The target is a DUF6497 family protein from Marivivens: MKRFGVFMAVVCATAAGAQDIALPSGASATLFETLPEETLVRFRFMSDGLAADTDYDLIAADMTALCETTAGEVPSGLNRAVVSLSSQALPLGAVAPEVVQFFEAYTIEDGRCMWEPF

The starting design is a 90-residue minibinder: MEEKKYRAFIFLLKGDEIVKVKTPTSTKEEIKEVLKKAVEDFKKEGYDEMAVKLFNLEKKKIQSLWITPENVESLEKLEEILELKLEKLQ

This is the structural model for those sequences.
């Protein structure tokens, strides 16, 4: 006995919208919030595999890769982004002791993200 | 004897103004005092946002936070969380 079409119904049920992004570190991240502001756009990512004790050179590579996935989404006339990566999806400006987070700023030129130290 | 291996970068934002505090390489206790003052200034001077990066230069570890007043339960809680983040760099 064969059930034709069952796989198609399961596929329809899994279409959630958010998509995992593979990072240079081997972790994955999901964009959970985009916040346009007057002079920049914030792209806020989460990864449940994010560790507090990760070497920050590896985090920097991940953050640049995340910025480059969003560079095409920056509105015409803006060329700056702030990217955040956190272990949980928190509101902007919220803090929790168990949540790991990182943020970096970039200038976007020709689809490339140029790190902008604070 | 305390080891000088930590730094803090603290950014206080109000409109277009950014006040930047970047410590020299310091002990953990010196960083705690800088953080306490920054939290007090954040409230007292009415800044819109505070961004913090904490570094252990020996182990190449970072902790960071982006903070707004409406999303923090209290300044004492914020100070406590920043100290816990500093301890995680150990």
């Amino acid at each position: 006995m064969k059930r034709f079409g069952v796989f198609m119904a399961v596929v329809c049920a899994t279409a959630a919208g958010a998509q995992d992004i593979a990072l240079p570190s081997g972790a994955s991240a999901t964009l959970f919030e985009t916040l346009p502001e007057e002079t920049l756009v914030r792209f806020r990512f989460m990864s449940d595999g994010l560790a507090a004790d990760t070497d920050y050179d590896l985090i920097a590579a991940d953050m640049t890769a995340l910025c480059e996935t969003t560079a095409g989404e920056v509105p015409s006339g803006l060329n700056r982004a702030v990217v955040s990566l956190s272990s949980q999806a928190l509101p902007l400006g919220a803090v929790a002791p168990e949540v790991v987070q990182f943020f970096e700023a970039y200038t976007i030129e020709d689809g490339r993200c140029m790190w902008e130290p604070f | 004897m305390e080891e000088k291996k930590y730094r803090a970068f603290i950014f206080l934002l109000k409109g277009d103004e950014i006040v930047k505090v970047k410590t020299p390489t310091s002990t953990k206790e010196e960083i705690k005092e800088v953080l306490k003052k920054a939290v007090e200034d954040f409230k007292k001077e009415g800044y819109d946002e505070m961004a913090v990066k904490l570094f252990n230069l020996e182990k190449k570890k970072i902790q960071s936070l982006w903070i707004t007043p409406e999303n923090v339960e209290s300044l004492e809680k914020l100070e406590e969380i920043l100290e816990l983040k500093l301890e995680k760099l150990q």

The target site includes a strand running from Q101 to E104, the loop from L92 to V100 before it, an acidic patch around Y56, and the side chains of R42 and F118. The binder meets it mainly with its strands, while its second helix lies along the target loop. All structures and outcomes here are computed, and none has been measured. Each mutant is made from and compared with the parent, the best design so far.

What happens with K85L, in the binder's second helix?

Result: The mutant scores below the parent. Binder K85 hydrogen-bonds to the target backbone at P97 and V99, whereas leucine has no side-chain donor and finds no lasting partner. Hydrogen bonds from binder K22, S64 and T68 also disappear, suggesting that the lysine helps seat the wider interface.

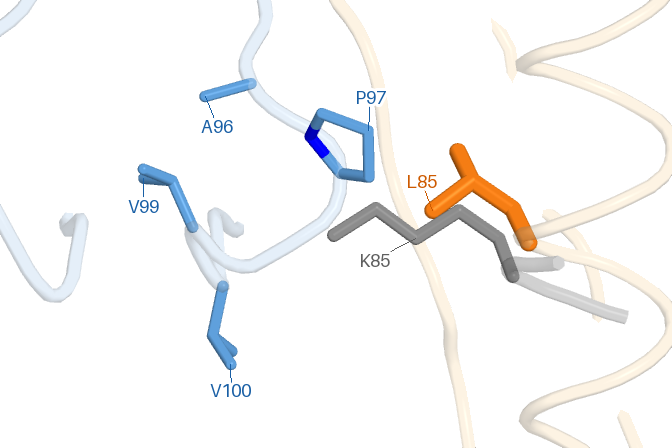
K85L beside target A96, P97, V99 and V100, with the old side chain gray, the new one orange and target residues blue. The close-ups each come from a single predicted structure, whose polar contacts are dashed; the description keeps to bonds found in a majority of the models.

How does the binder fare with F11V in strand 1, K61F in strand 4 and K88L in helix 2?

Result: It is far inferior by the score. V11 still touches target F118, and F61 still touches target D53. L88, however, trades a hydrogen bond to the backbone of target P97 for contact with target A52, and binder D16 ends up near the like-charged target E38. Either could hurt, but the edits' effects cannot be separated.

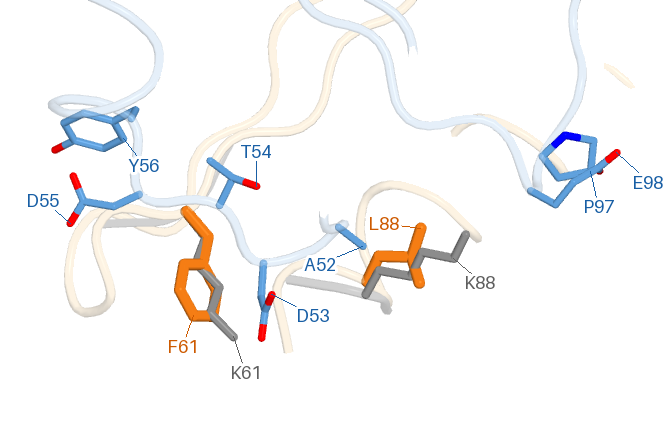
K61F and K88L, with target A52 to Y56, P97 and E98.

What about K20V in strand 2, paired with I81F in helix 2?

Result: A much weaker binder is expected. In the parent, K20 rests against target F118, and I81 against target V95 and P97. The mutant cannot be placed reliably on the target, so there are no new contacts to explain the drop.

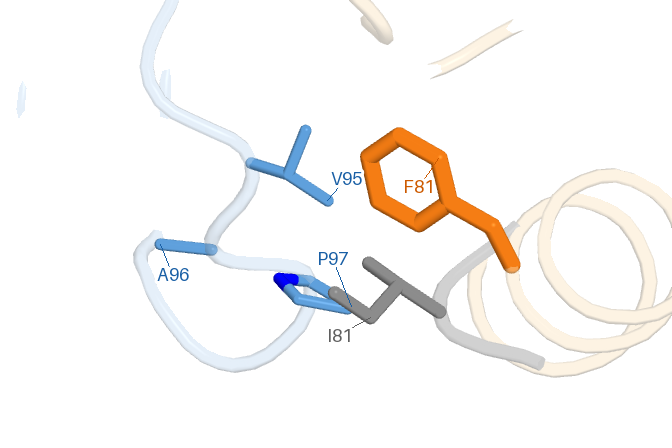
I81F, shown with target V95, A96 and P97.

Suppose the only edit is A51E, in strand 3. What follows?

Result: This mutant scores far below the parent. The small alanine sits against target F103. Glutamate reaches target F102 as well and hydrogen-bonds to the F103 backbone, but the binder shifts, and its K53 loses contact with that residue. A long, charged side chain probably fits poorly against this aromatic surface, even with a hydrogen bond to offer.

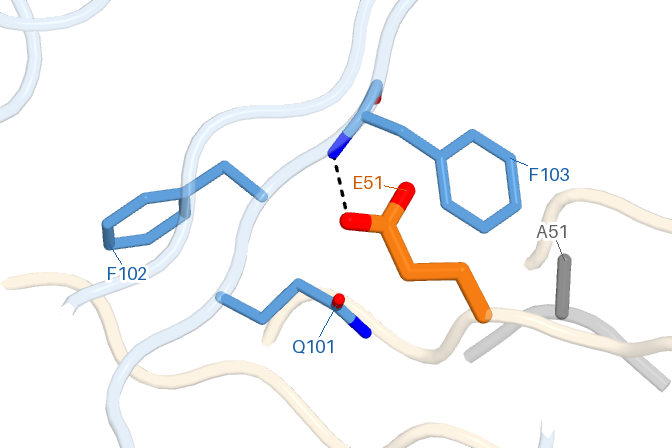
A51E beside target Q101, F102 and F103.

Where do K22V in strand 2 and K53R in strand 3 leave the design?

Result: By the score, it is inferior to the parent. R53 keeps the lysine's contact with target F103 and salt bridge to target E104, and also reaches target F118. V22 gives up the hydrogen bond to that residue's backbone, and binder K85 loses its bond to target P97. These losses may outweigh the added contact.

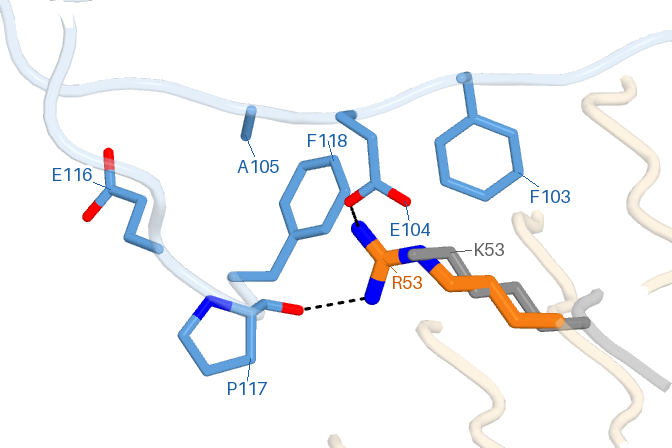
K53R, with target F103 to A105 and E116 to F118.

What do K60Y and L65F, both in strand 4, do together?

Result: The mutant is expected to bind much more weakly. The parent's K60 lies against target D55 and Y56 and pairs backbone to backbone with Y56, while its L65 touches target V95. With both aromatic replacements, no dependable binding arrangement emerges, leaving the cause open.

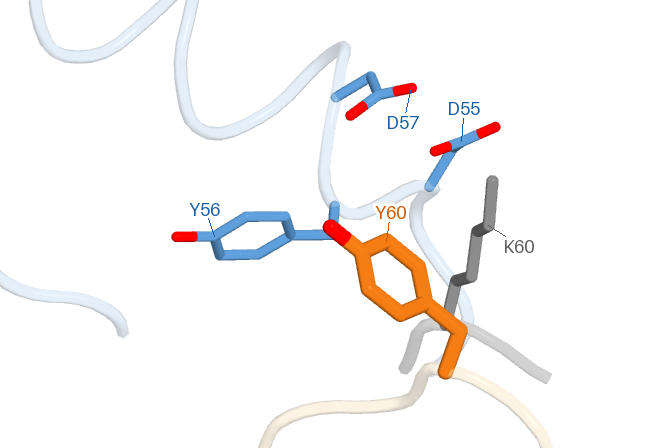
K60Y, shown with target D55, Y56 and D57.

And if the same strand takes I62R, S64D and W66Y?

Result: The mutant scores above the parent, and all three edits carry forward. R62 retains the isoleucine's contacts with target Y56 and F102, adding a salt bridge to target E104 and a hydrogen bond to the backbone of target F103. D64 also bonds to the F103 backbone, where serine bonded to that of target Q101. Y66 stays against target L92 and F103 and gains G93, but no longer leans on R42 or F118. The added polar pairing along the target strand plausibly helps, though the credit belongs to the set.

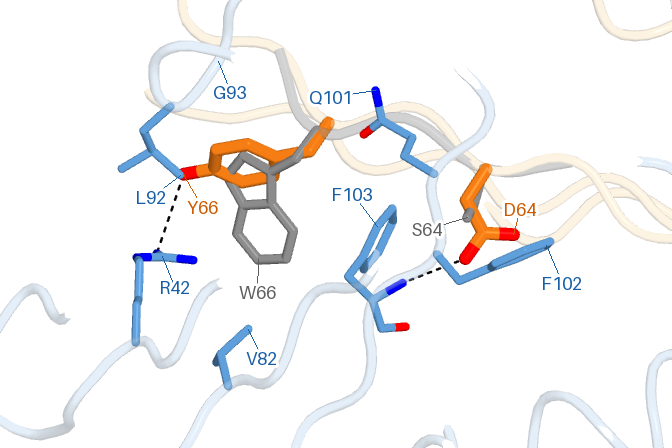
W66Y and S64D, with target R42, V82, L92, G93 and Q101 to F103.

What is the effect of F11L alone, in strand 1?

Result: It is superior by the score and becomes the parent. Leucine touches target F118, as phenylalanine did. Around that target ring, binder A51 comes into contact while K20 and K22 stop resting on it, and binder K85 recovers its hydrogen bond to target P97. A smaller hydrophobic side chain may let the ring settle better against the sheet.

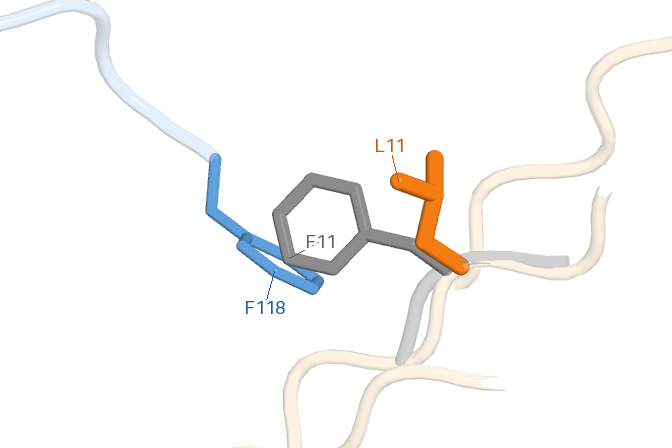
F11L beside target F118.

How does K61I in strand 4 combine with I81A in helix 2?

Result: A stronger binder is expected, and both edits join the parent. I61 keeps the contact with target D53, while A81 keeps target P97 and lets go of V95. Binder N71 gains a hydrogen bond to the backbone of target G93, and binder K20 and K22 return to target F118. Isoleucine generally suits strands, and alanine may give the target loop room, but neither is tested alone.

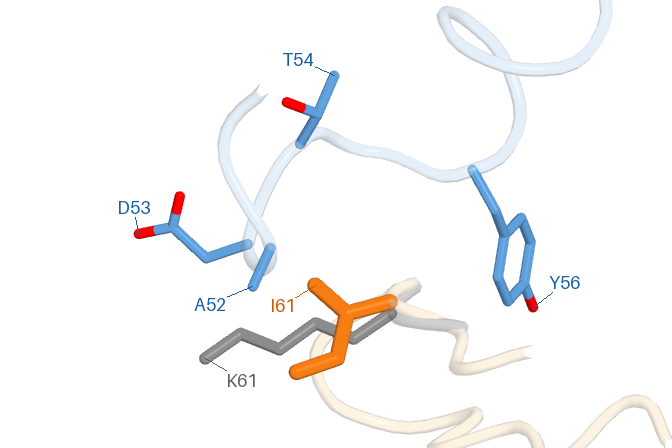
K61I, with target A52, D53, T54 and Y56.

What comes of F9N in strand 1, Y66F in strand 4 and A81V in helix 2?

Result: The combination scores below the parent. N9 still meets target F118, and V81 adds contact with target V95. In this parent, Y66 hydrogen-bonds to target R42. Phenylalanine preserves the ring's other contacts but lacks the hydroxyl and loses that bond. This is one possible cost, and the lost backbone pairing of binder T68 with target G93 is another.

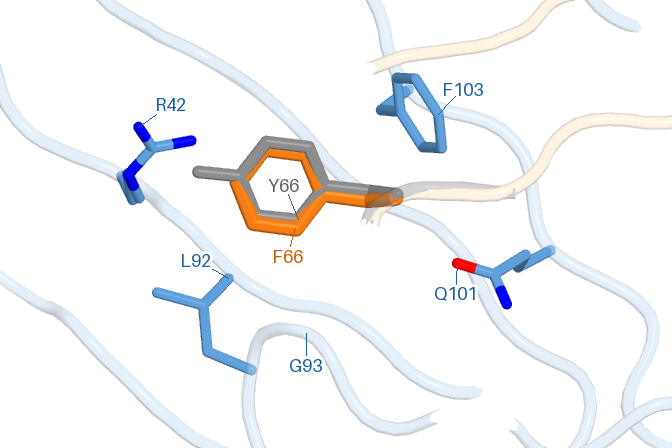
Y66F among target R42, L92, G93, Q101 and F103.

What does I10E, in strand 1, do to the design?

Result: It is expected to weaken binding. Both side chains only graze target F118, yet the surroundings change: binder L11 moves from target F118 to A105, and binder K53 comes off target F103. The isoleucine may support the binder's own fold, holding its neighbors in position in a way that glutamate cannot.

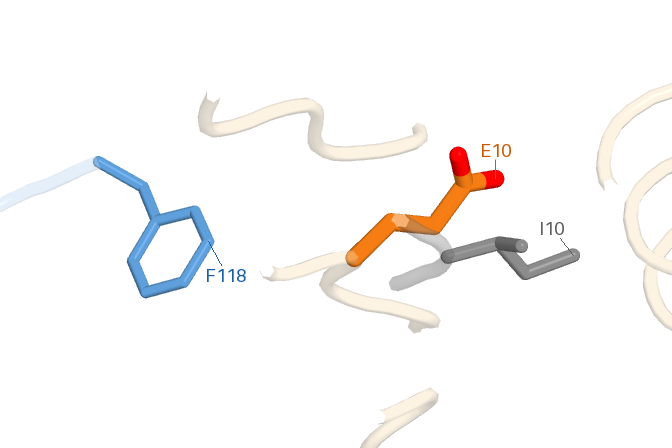
I10E, shown with target F118.

How do I61L and I67A, both in strand 4, compare with the parent?

Result: The pair is inferior by the score. L61 maintains contact with target D53, but A67 only brushes target V95, which the isoleucine sat against. Binder T68 and N71 lose their hydrogen bonds to target G93, so bulk at binder position 67 may steady this region. A new salt bridge from binder K88 to target E98 does not make up the difference.

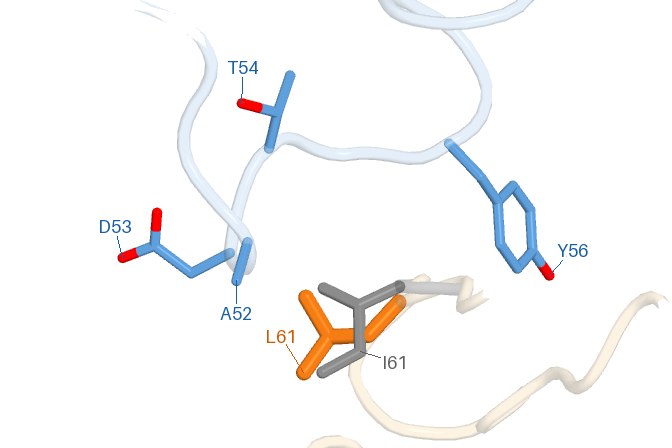
I61L, with target A52, D53, T54 and Y56.

What if strand 1 takes L11P?

Result: The mutant scores below the parent. Proline still touches target F118, but binder A51 and K53 both slip off target F103. Proline restricts the backbone and lacks an amide hydrogen for sheet pairing, so it probably distorts the surface that presents these residues.

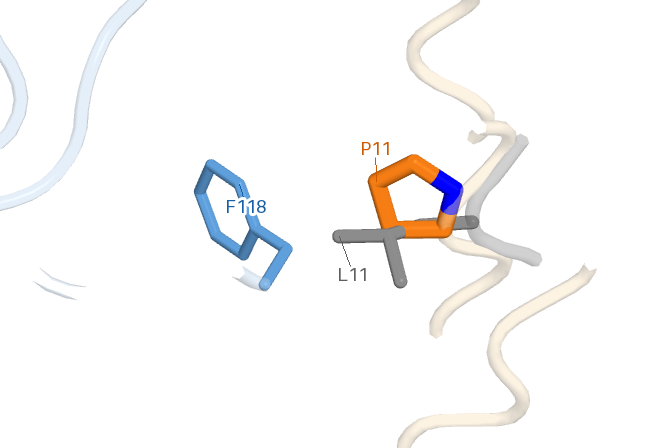
L11P beside target F118.

What happens with F9L in strand 1 and K88F in helix 2?

Result: The mutant scores about level with the parent, which is retained. L9 takes over the contact with target F118. F88 lies against target E98, replacing the lysine's hydrogen bonds to the target backbone at P97 and E98. Both positions may tolerate these swaps, or their effects may cancel.

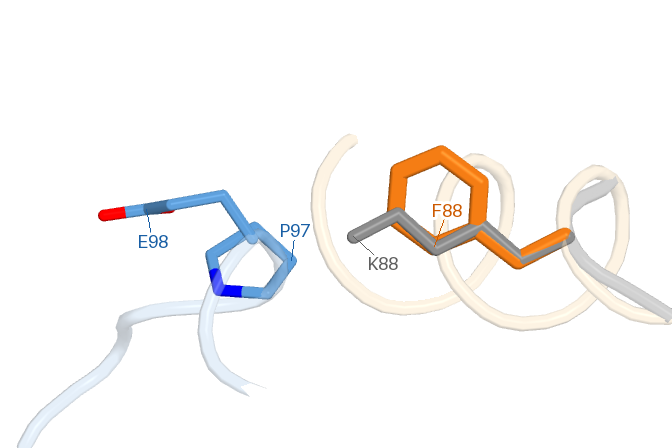
K88F beside target P97 and E98.

How does R62F, in strand 4, turn out?

Result: A weaker binder is predicted. Phenylalanine keeps the contacts with target Y56 and F102 and adds I59, but forfeits the salt bridge to target E104 and the hydrogen bond to the F103 backbone. Binder D64 now sits near the like-charged target E104. Arginine therefore seems to supply both bulk and a positive charge that offsets the nearby acids.

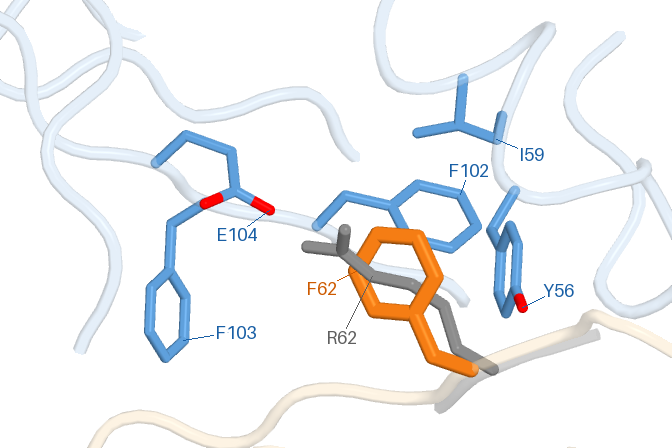
R62F among target Y56, I59 and F102 to E104.

What do K60T in strand 4 and A81L in helix 2 bring?

Result: This mutant is far inferior by the score. T60 keeps the backbone pairing with target Y56 and hydrogen-bonds to target D55, but the salt bridges to target D55 and D57 are gone. L81 reaches target V95, while binder T68 parts from target G93. Lost charge pairing, crowding of the loop, or both could be responsible.

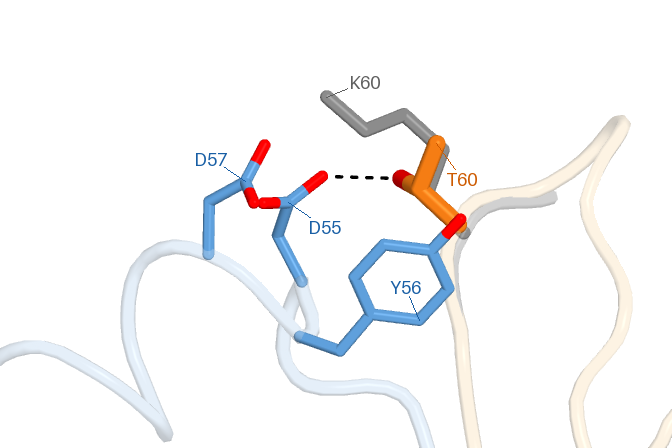
K60T beside target D55, Y56 and D57.

The best design overall carries F11L, K61I, I62R, S64D, W66Y and I81A, and scores far above the start, with a confidently predicted interface: MEEKKYRAFILLLKGDEIVKVKTPTSTKEEIKEVLKKAVEDFKKEGYDEMAVKLFNLEKKIRQDLYITPENVESLEKLEEALELKLEKLQ

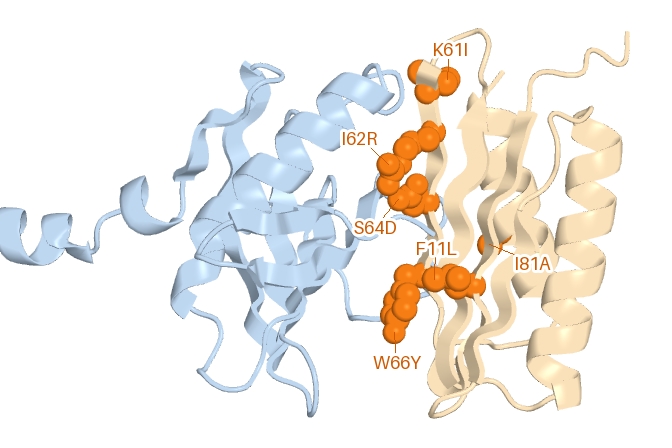
The whole final complex, with the target pale blue, the binder pale orange and side chains that differ from the start as orange spheres.

So what does this target want from a binder? The predictions favor positive side chains facing its acids: binder K60 at target D55 and D57, and binder K53 and R62 at target E104. Against target F103 and F118, they favor modest nonpolar side chains, with alanine at binder position 51 and leucine at 11. Binder D64 and Y66, favored as a set with R62, supply hydrogen bonds to the target's F103 backbone and to R42.

Along the target loop, the predictions favor a hydrogen-bond donor at binder position 85 and intact bonds from binder T68 and N71. They also lean toward hydrophobic bulk at binder position 67 and a small residue at 81, though these preferences, like that for K60, rest on combined edits. They argue against glutamate at binder positions 10 and 51, proline at 11, and exchanging the charge of R62 or K85 for a purely hydrophobic side chain.